# A helical minibinder against a coral BRA-3-like lectin

The target is a BRA-3-like lectin from stony corals (Scleractinia), possibly a single domain of the protein.

Target sequence: KQIFIDALKHLFTLYTGICQPGWDYFDGYCYFTSLLSSTWPTAETKCAKMGSNLVTVHNQEENVYIQHRHNGEKSWIGLNDRSVEGSFVWTKKGTSNFSYWAPNQPNNYTDQDCVHTLGAKNGYTWNDVSCDNCFKFTCFKDINECTVKSHRCDVNAACQNTEGSHNCICNAGYEGDGIKCL

Starting design: MSEKEKMKAAKEVLKVLKKYQLDQHKAFIKAFDNGENIGSFDYDDPDNKYGKMSNKIYKKAKKEFDKIIKKLQ

This is the structural model for those sequences.
């Protein structure tokens, strides 16, 4: 049936076109799952270089998702008290009221505490440790149509996000349709 | 179209997507760890080694997906 075929085409487009190659779609965000470990500040810098942030975890479904991507290995998330000891905040002004601490956590009151996941074996809970430890990490970023579509803009064009779409607009001094600017 | 035929096609598509995602993840990490340009999205640029590999991975997945769709039509 055509309805089923259209559903398969939609599925293919969703998983190959919503997020840039190498990133994975989940519930409104694109995620990068690292294979190498870093300290928390280095992981934050790596996420920033990719136009993203260390993950802000908003709910349990997201929490489980990111931990499954790491196959249950410990991984950094964006929660930390690096600015004010004892006051945990999400990096880069991330907003979330969700927390999922392991029993008796947080309990590390040294300077520069950072938060990592513990995996399914420990109920997907979180622990705080020195930010100088090395763990794998998860970056995330919002979906916008320019991120998805900007692969097609000319190098001399800017992507402009619009409601339900995007435009490639040639930079000053160039003419064209934004896909080709001469 | 029977439910068994739909299930078989869905499993084939999911297999294509899983391989695509694994291949893209490996290519991205390799490029990032090697300091390659991962921010260029002009896949036809001959100097964009990562973009060319990523496009090749996509085209392979699209070809396999199109074969599955053609069998259903």
């Amino acid at each position: 049936k055509q309805i089923f075929i259209d559903a398969l085409k939609h599925l293919f487009t969703l998983y190959t076109g919503i997020c840039q190659p190498g990133w994975d779609y989940f519930d409104g965000y694109c995620y990068f799952t690292s294979l190498l470990s870093s300290t928390w500040p280095t992981a934050e810098t790596k996420c920033a270089k990719m136009g993203s942030n260390l993950v802000t975890v908003h709910n349990q479904e997201e929490n489980v998702y990111i931990q499954h991507r790491h196959n249950g290995e410990k991984s950094w998330i964006g929660l930390n008290d690096r600015s004010v000891e004892g006051s945990f905040v999400w990096t880069k002004k991330g907003t979330s009221n969700f927390s999922y601490w392991a029993p008796n956590q947080p309990n590390n009151y040294t300077d520069q505490d950072c938060v990592h996941t513990l995996g399914a074996k420990n109920g997907y809970t979180w622990n705080d440790v020195s930010c100088d430890n090395c763990f794998k990490f998860t970056c995330f970023k919002d979906i916008n149509e320019c991120t998805v579509k900007s692969h097609r803009c000319d190098v001399n064009a800017a992507c402009q996000n619009t409601e339900g779409s995007h435009n490639c607009i040639c930079n000053a001094g160039y003419e064209g349709d934004g896909i080709k600017c001469l | 179209m029977s439910e068994k035929e739909k299930m078989k096609a869905a499993k084939e598509v999911l297999k294509v997507l899983k391989k695509y995602q694994l291949d893209q993840h490996k290519a991205f990490i390799k490029a990032f760890d090697n300091g390659e340009n991962i921010g260029s999205f002009d896949y036809d640029d001959p100097d964009n080694k990562y973009g060319k590999m990523s496009n090749k991975i996509y085209k392979k997945a699209k070809k396999e997906f199109d074969k599955i769709i053609k069998k259903l039509q």

The 73-residue binder lays two helices across the lectin. Both grip the target helix carrying Phe4, Leu8 and Phe12. The later turns of binder helix 1 reach a second patch, around target Trp23, Phe32 and Met50. Both chains have a Phe32, so its owner is always specified.

All structures and binding effects described here come from calculation, and none is an experimental observation. Each mutant is compared with the parent, the best design up to that point.

## 1. F32M

Binder Phe32, in helix 1, rests against target Lys46 and Met50. Methionine leaves predicted binding about unchanged, and the parent is kept. The new side chain only grazes target Phe32 and Met50, so the contacts do not explain why it is tolerated.

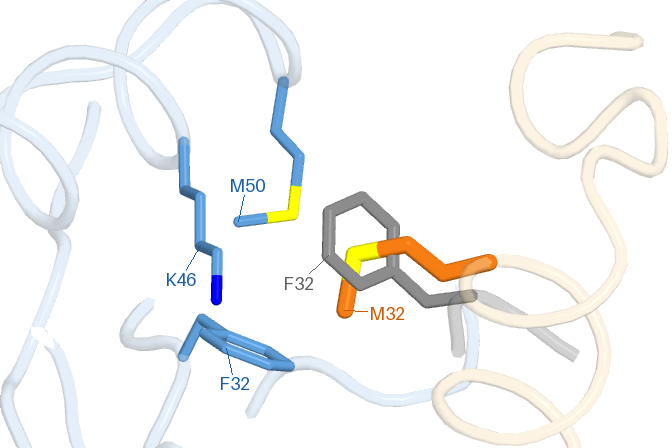
F32M beside target Phe32, Lys46 and Met50, with the old side chain gray, the new one orange and target residues blue. Each close-up shows one of several predicted models, with close polar atoms joined by dashes; the text goes by what most predictions agree on, which may be fewer bonds.

## 2. S40N

Binder Ser40 lies in the loop between the helices and has no steady target contact. The calculation favors asparagine, and this mutant becomes the parent. Asn40 also stays clear of the lectin, but binder His25 gains a contact with target Phe32. The effect may be indirect, through the loop's shape.

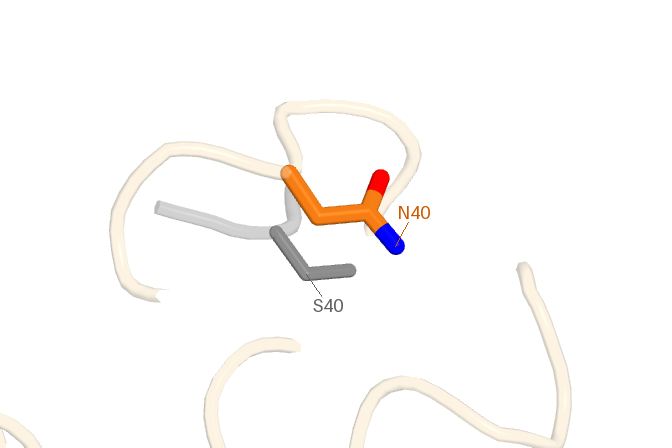
S40N, with no target residue near enough to draw.

## 3. F28H

Binder Phe28, in helix 1, nestles among target Gly22, Trp23, Phe32 and Met50. Histidine is predicted to destabilize the complex severely. It hydrogen-bonds to Trp23 but loses Met50, and several other binder contacts lapse. One hydrogen bond probably cannot repay placing a polar ring in so nonpolar a site.

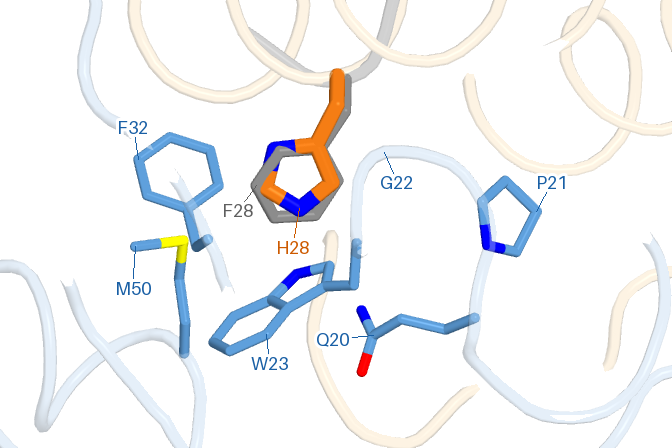
F28H among target Gln20, Pro21, Gly22, Trp23, Phe32 and Met50.

## 4. I38V

Binder Ile38, in the loop, brushes target Met50. The model sees little difference with valine, so isoleucine stays. Val38 gives up that contact, while its backbone hydrogen-bonds to target Gln20. The deleted methyl group appears to contribute little.

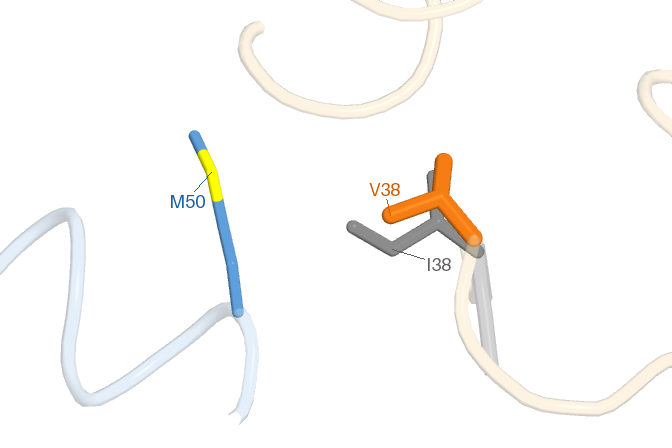
I38V beside target Met50.

## 5. F28W

This replacement enlarges the binder ring that meets target Gly22, Trp23, Phe32 and Met50. By the model, the mutant is far less likely to bind. Trp28 loses target Trp23, and neighboring binder Ile29 lets go of target Phe32. The double ring is probably too bulky to seat properly.

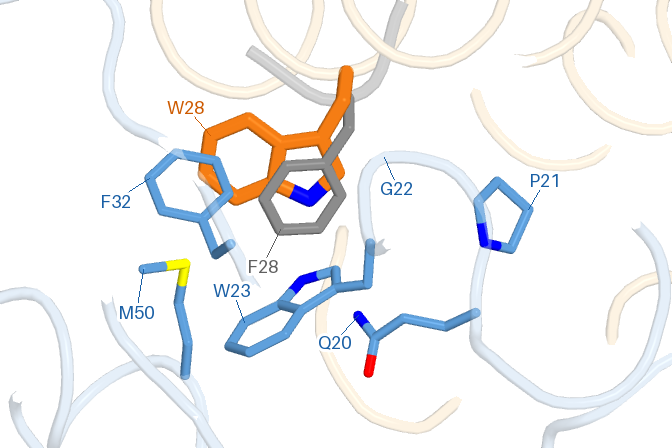
F28W among target Gln20, Pro21, Gly22, Trp23, Phe32 and Met50.

## 6. G39A

Binder Gly39 is a loop residue without lasting target contacts. Alanine is predicted to stabilize the complex, and joins Asn40 in the new parent. It makes no steady contact either. Because alanine allows fewer backbone conformations than glycine, it may help hold the loop in a suitable shape.

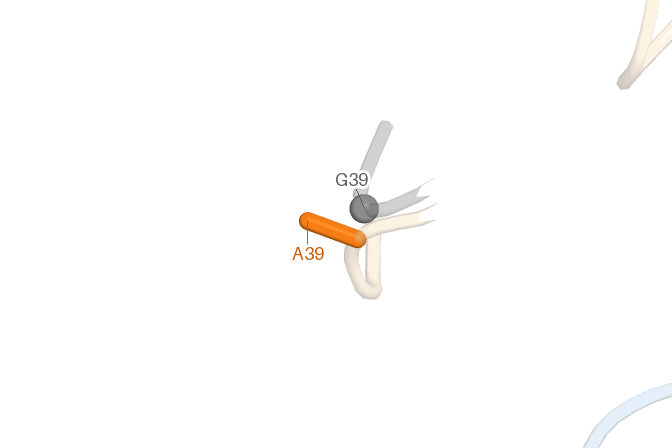
G39A, with no target residue within drawing range.

## 7. F28A

In the current parent, binder Phe28 touches target Trp23, Phe32 and Met50. Trimming it to a methyl group is strongly disfavored by the calculation. Ala28 only skims target Pro21 and Gly22. New contacts elsewhere, including binder Ala39 with target Met50, apparently cannot compensate for the vacated hydrophobic site.

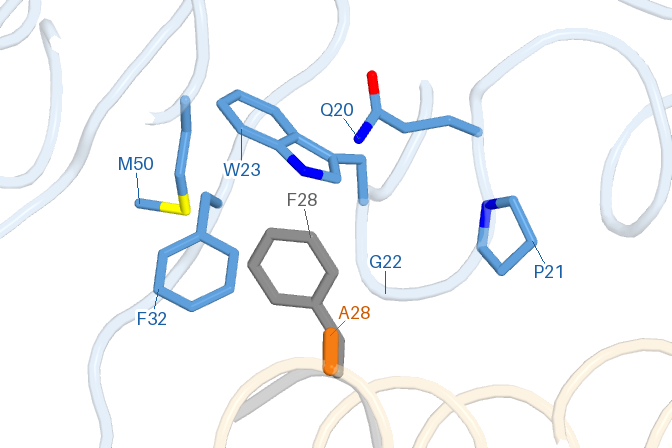
F28A among target Gln20, Pro21, Gly22, Trp23, Phe32 and Met50.

## 8. F32Y

Binder Phe32 now lies against target Lys46, Lys49 and Met50, and tyrosine adds a hydroxyl to its ring. The complex is predicted to be much less stable. Tyr32 retains only a glancing contact with Lys46. The hydroxyl may be hard to accommodate where methionine and the hydrocarbon stems of two lysines form the surface.

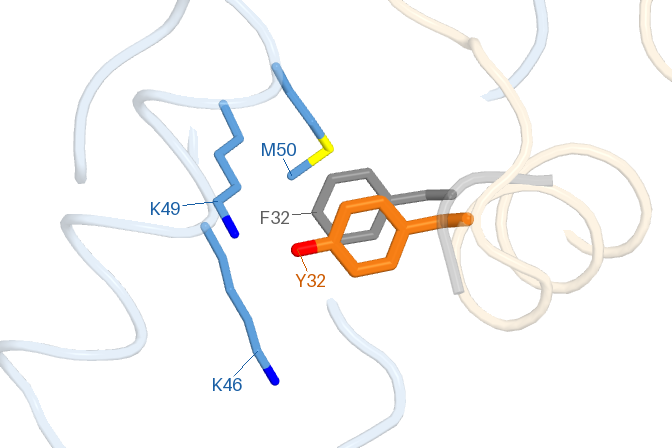
F32Y beside target Lys46, Lys49 and Met50.

## 9. F32L

A branched aliphatic side chain replaces the same binder ring on target Lys46, Lys49 and Met50. The calculation heavily disfavors it. Leu32 scarcely reaches target Phe32 and Met50, and binder His25 loses target Phe32. Methionine made similarly faint contacts yet was tolerated in an earlier parent, so its length and flexibility may matter.

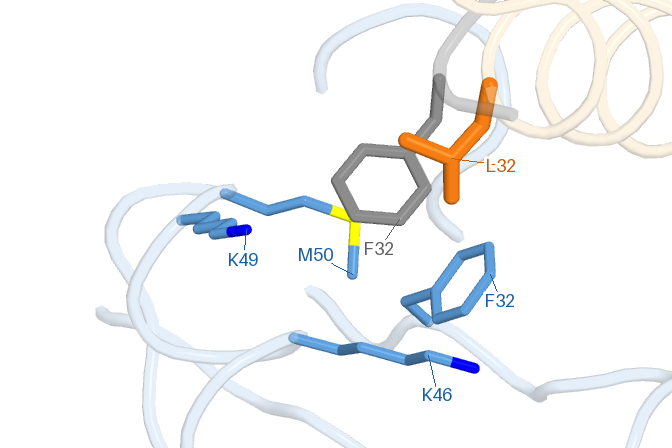
F32L beside target Phe32, Lys46, Lys49 and Met50.

## 10. H25W

Binder His25, in helix 1, touches target Phe32 and Leu35 and hydrogen-bonds to the backbone of Thr33. With tryptophan, the modelled likelihood of binding falls sharply. The binder shifts position, Trp25 finds no steady partner, and binder Phe28 loses target Trp23. The compact imidazole probably combines a fit and a hydrogen-bond geometry that indole cannot reproduce.

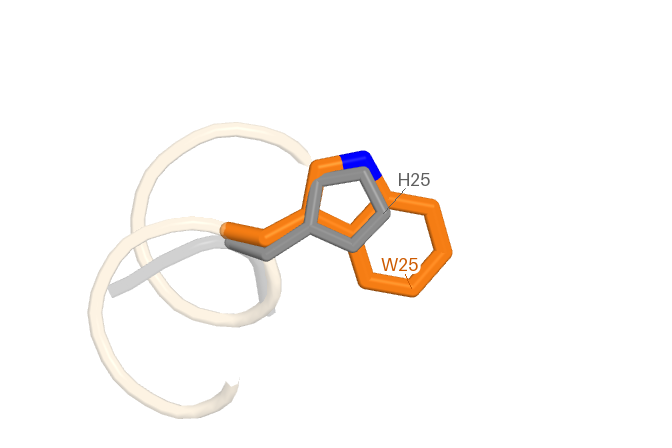
H25W, with the parent overlaid on the mutant's pose and no target residue close enough to draw.

## 11. Y58H

Binder Tyr58, in helix 2, covers target Phe12 and Thr16. Histidine is predicted to destabilize the complex greatly. It makes only marginal contact with either residue, suggesting that the smaller, more polar ring leaves this surface poorly covered.

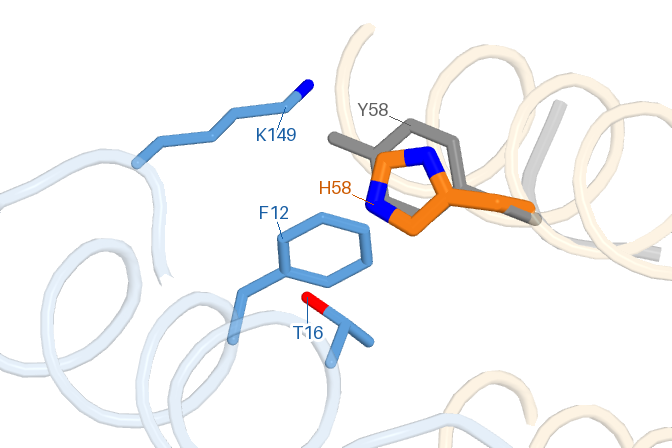
Y58H near target Phe12, Thr16 and Lys149.

## 12. L72I

Binder Leu72, at the end of helix 2, contacts target Phe4 and Ile5, and its backbone hydrogen-bonds to Lys1. The calculation is essentially indifferent to isoleucine, and leucine is retained. Ile72 preserves all three interactions, so this position seems to accept either branching pattern.

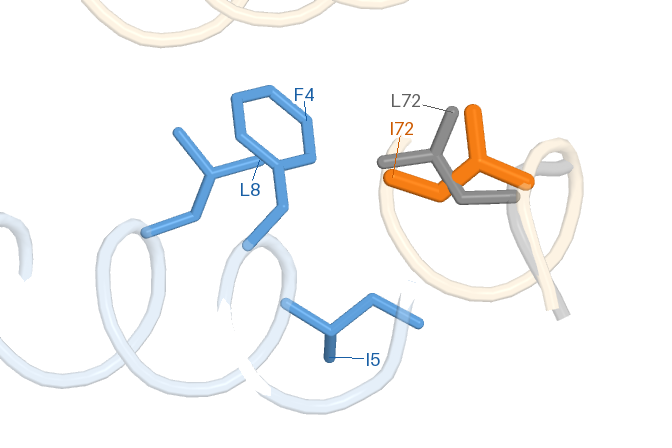
L72I beside target Phe4, Ile5 and Leu8.

## 13. F28L

Leucine offers a nonaromatic hydrophobe in place of binder Phe28, which meets target Trp23, Phe32 and Met50. This mutant is much less likely to bind, by the model. Leu28 touches target Gly22 and Phe32 but misses Trp23 and Met50. Taken with the other replacements here, this suggests that the site requires the size and flat, nonpolar face of a phenyl ring.

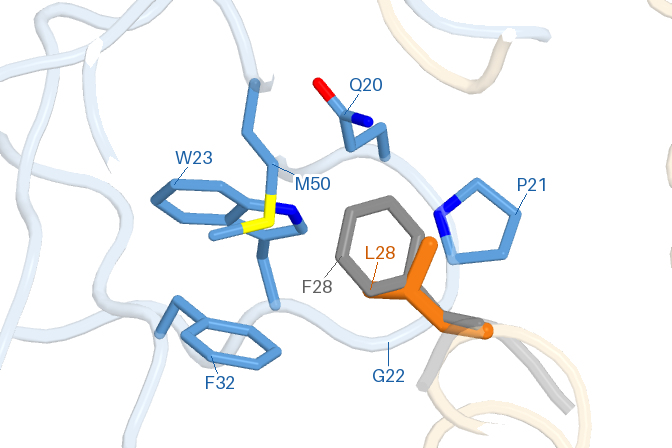
F28L among target Gln20, Pro21, Gly22, Trp23, Phe32 and Met50.

## 14. Q24D

Binder Gln24, in helix 1, leans on target Pro21. Aspartate is strongly disfavored by the calculation. It trades that contact for a hydrogen bond to the backbone of target Gly22, while binder Phe28 loses target Trp23 and Met50. A charge so near the interface may disturb the seating of that ring, and aspartate is also a poor helix former.

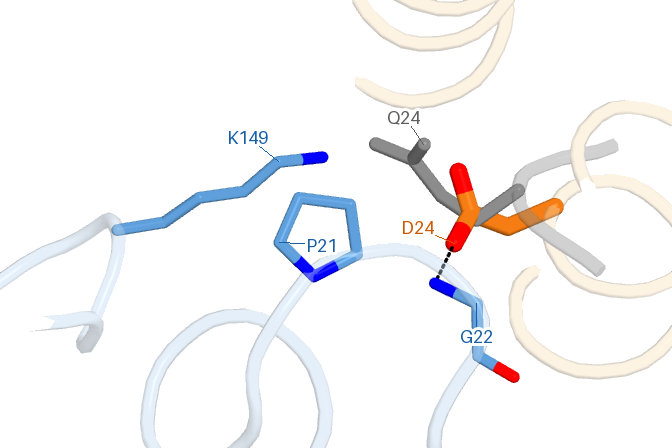
Q24D near target Pro21, Gly22 and Lys149.

## 15. K62L

Binder Lys62, in helix 2, lies along target Phe12. A large destabilization is predicted for leucine. Leu62 still touches Phe12, but contacts rearrange farther away, and binder Gln21 loses its hydrogen bond to target Asp24. The local contacts offer no clear explanation.

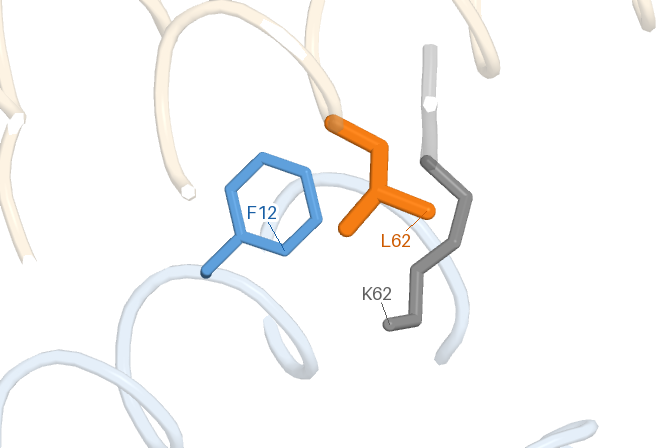
K62L beside target Phe12.

## 16. Q24A

Alanine shortens binder Gln24, the neighbor of target Pro21, to a methyl group. The model rates this mutant more likely to bind, and it becomes the parent. Ala24 keeps the Pro21 contact. Binder Tyr50 now also lies against that proline, and both Tyr50 and the backbone of binder Ile38 gain hydrogen bonds to target Gln20. Unlike aspartate, a small, uncharged, helix-favoring residue may let the surrounding groups settle closer.

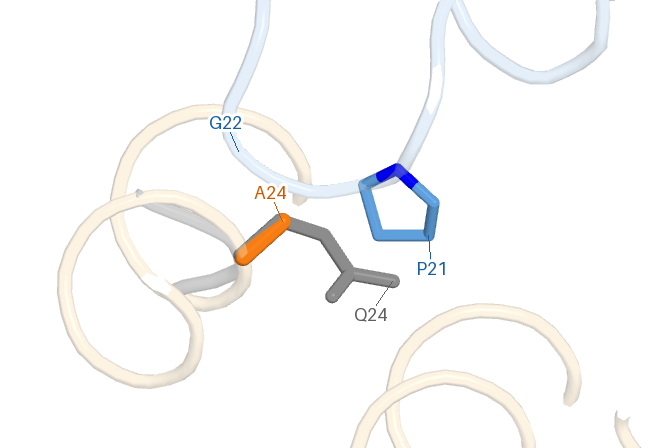
Q24A beside target Pro21 and Gly22.

## The resulting complex

The best design overall carries S40N, G39A and Q24A. The calculation favors it by a wide margin over the starting design and models its interface with confidence.

Final design: MSEKEKMKAAKEVLKVLKKYQLDAHKAFIKAFDNGENIANFDYDDPDNKYGKMSNKIYKKAKKEFDKIIKKLQ

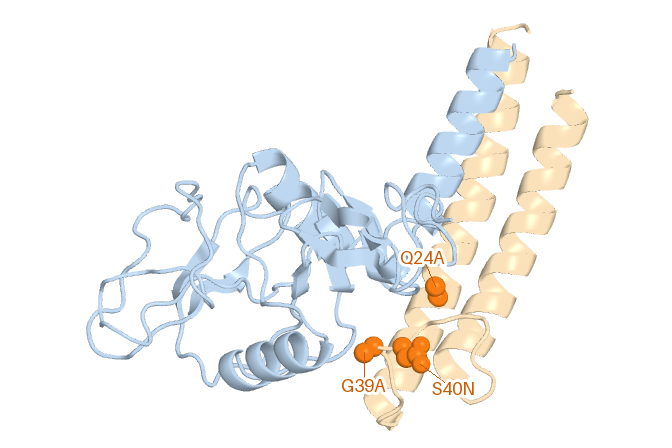
The whole final complex, with the target pale blue, the binder pale orange and side chains that differ from the start as orange spheres.

## What the predictions favor

On the patch around target Trp23, Phe32 and Met50, the predictions favor closely fitted rings. Binder position 28 needs phenylalanine, as smaller, larger and more polar substitutes all fare badly. Position 25 favors histidine, with its hydrogen bond to the target backbone, over tryptophan. Binder position 32 accepts phenylalanine or, in the starting design, methionine, but tyrosine and leucine should be avoided.

Over target Phe12, the model prefers binder Tyr58 to histidine and Lys62 to leucine, so added hydrophobicity is no guarantee of improvement. Binder Leu17, Phe65 and Ile69 also cover the target helix, though they are untested. Position 72 takes leucine or isoleucine.

Beside target Pro21, binder position 24 favors a small, neutral side chain and penalizes aspartate. In the binder loop, valine can stand in for Ile38, and Ala39 and Asn40 are favored without steady target contacts of their own. The predicted gains thus come from preserving the aromatic anchors and adjusting the residues around them.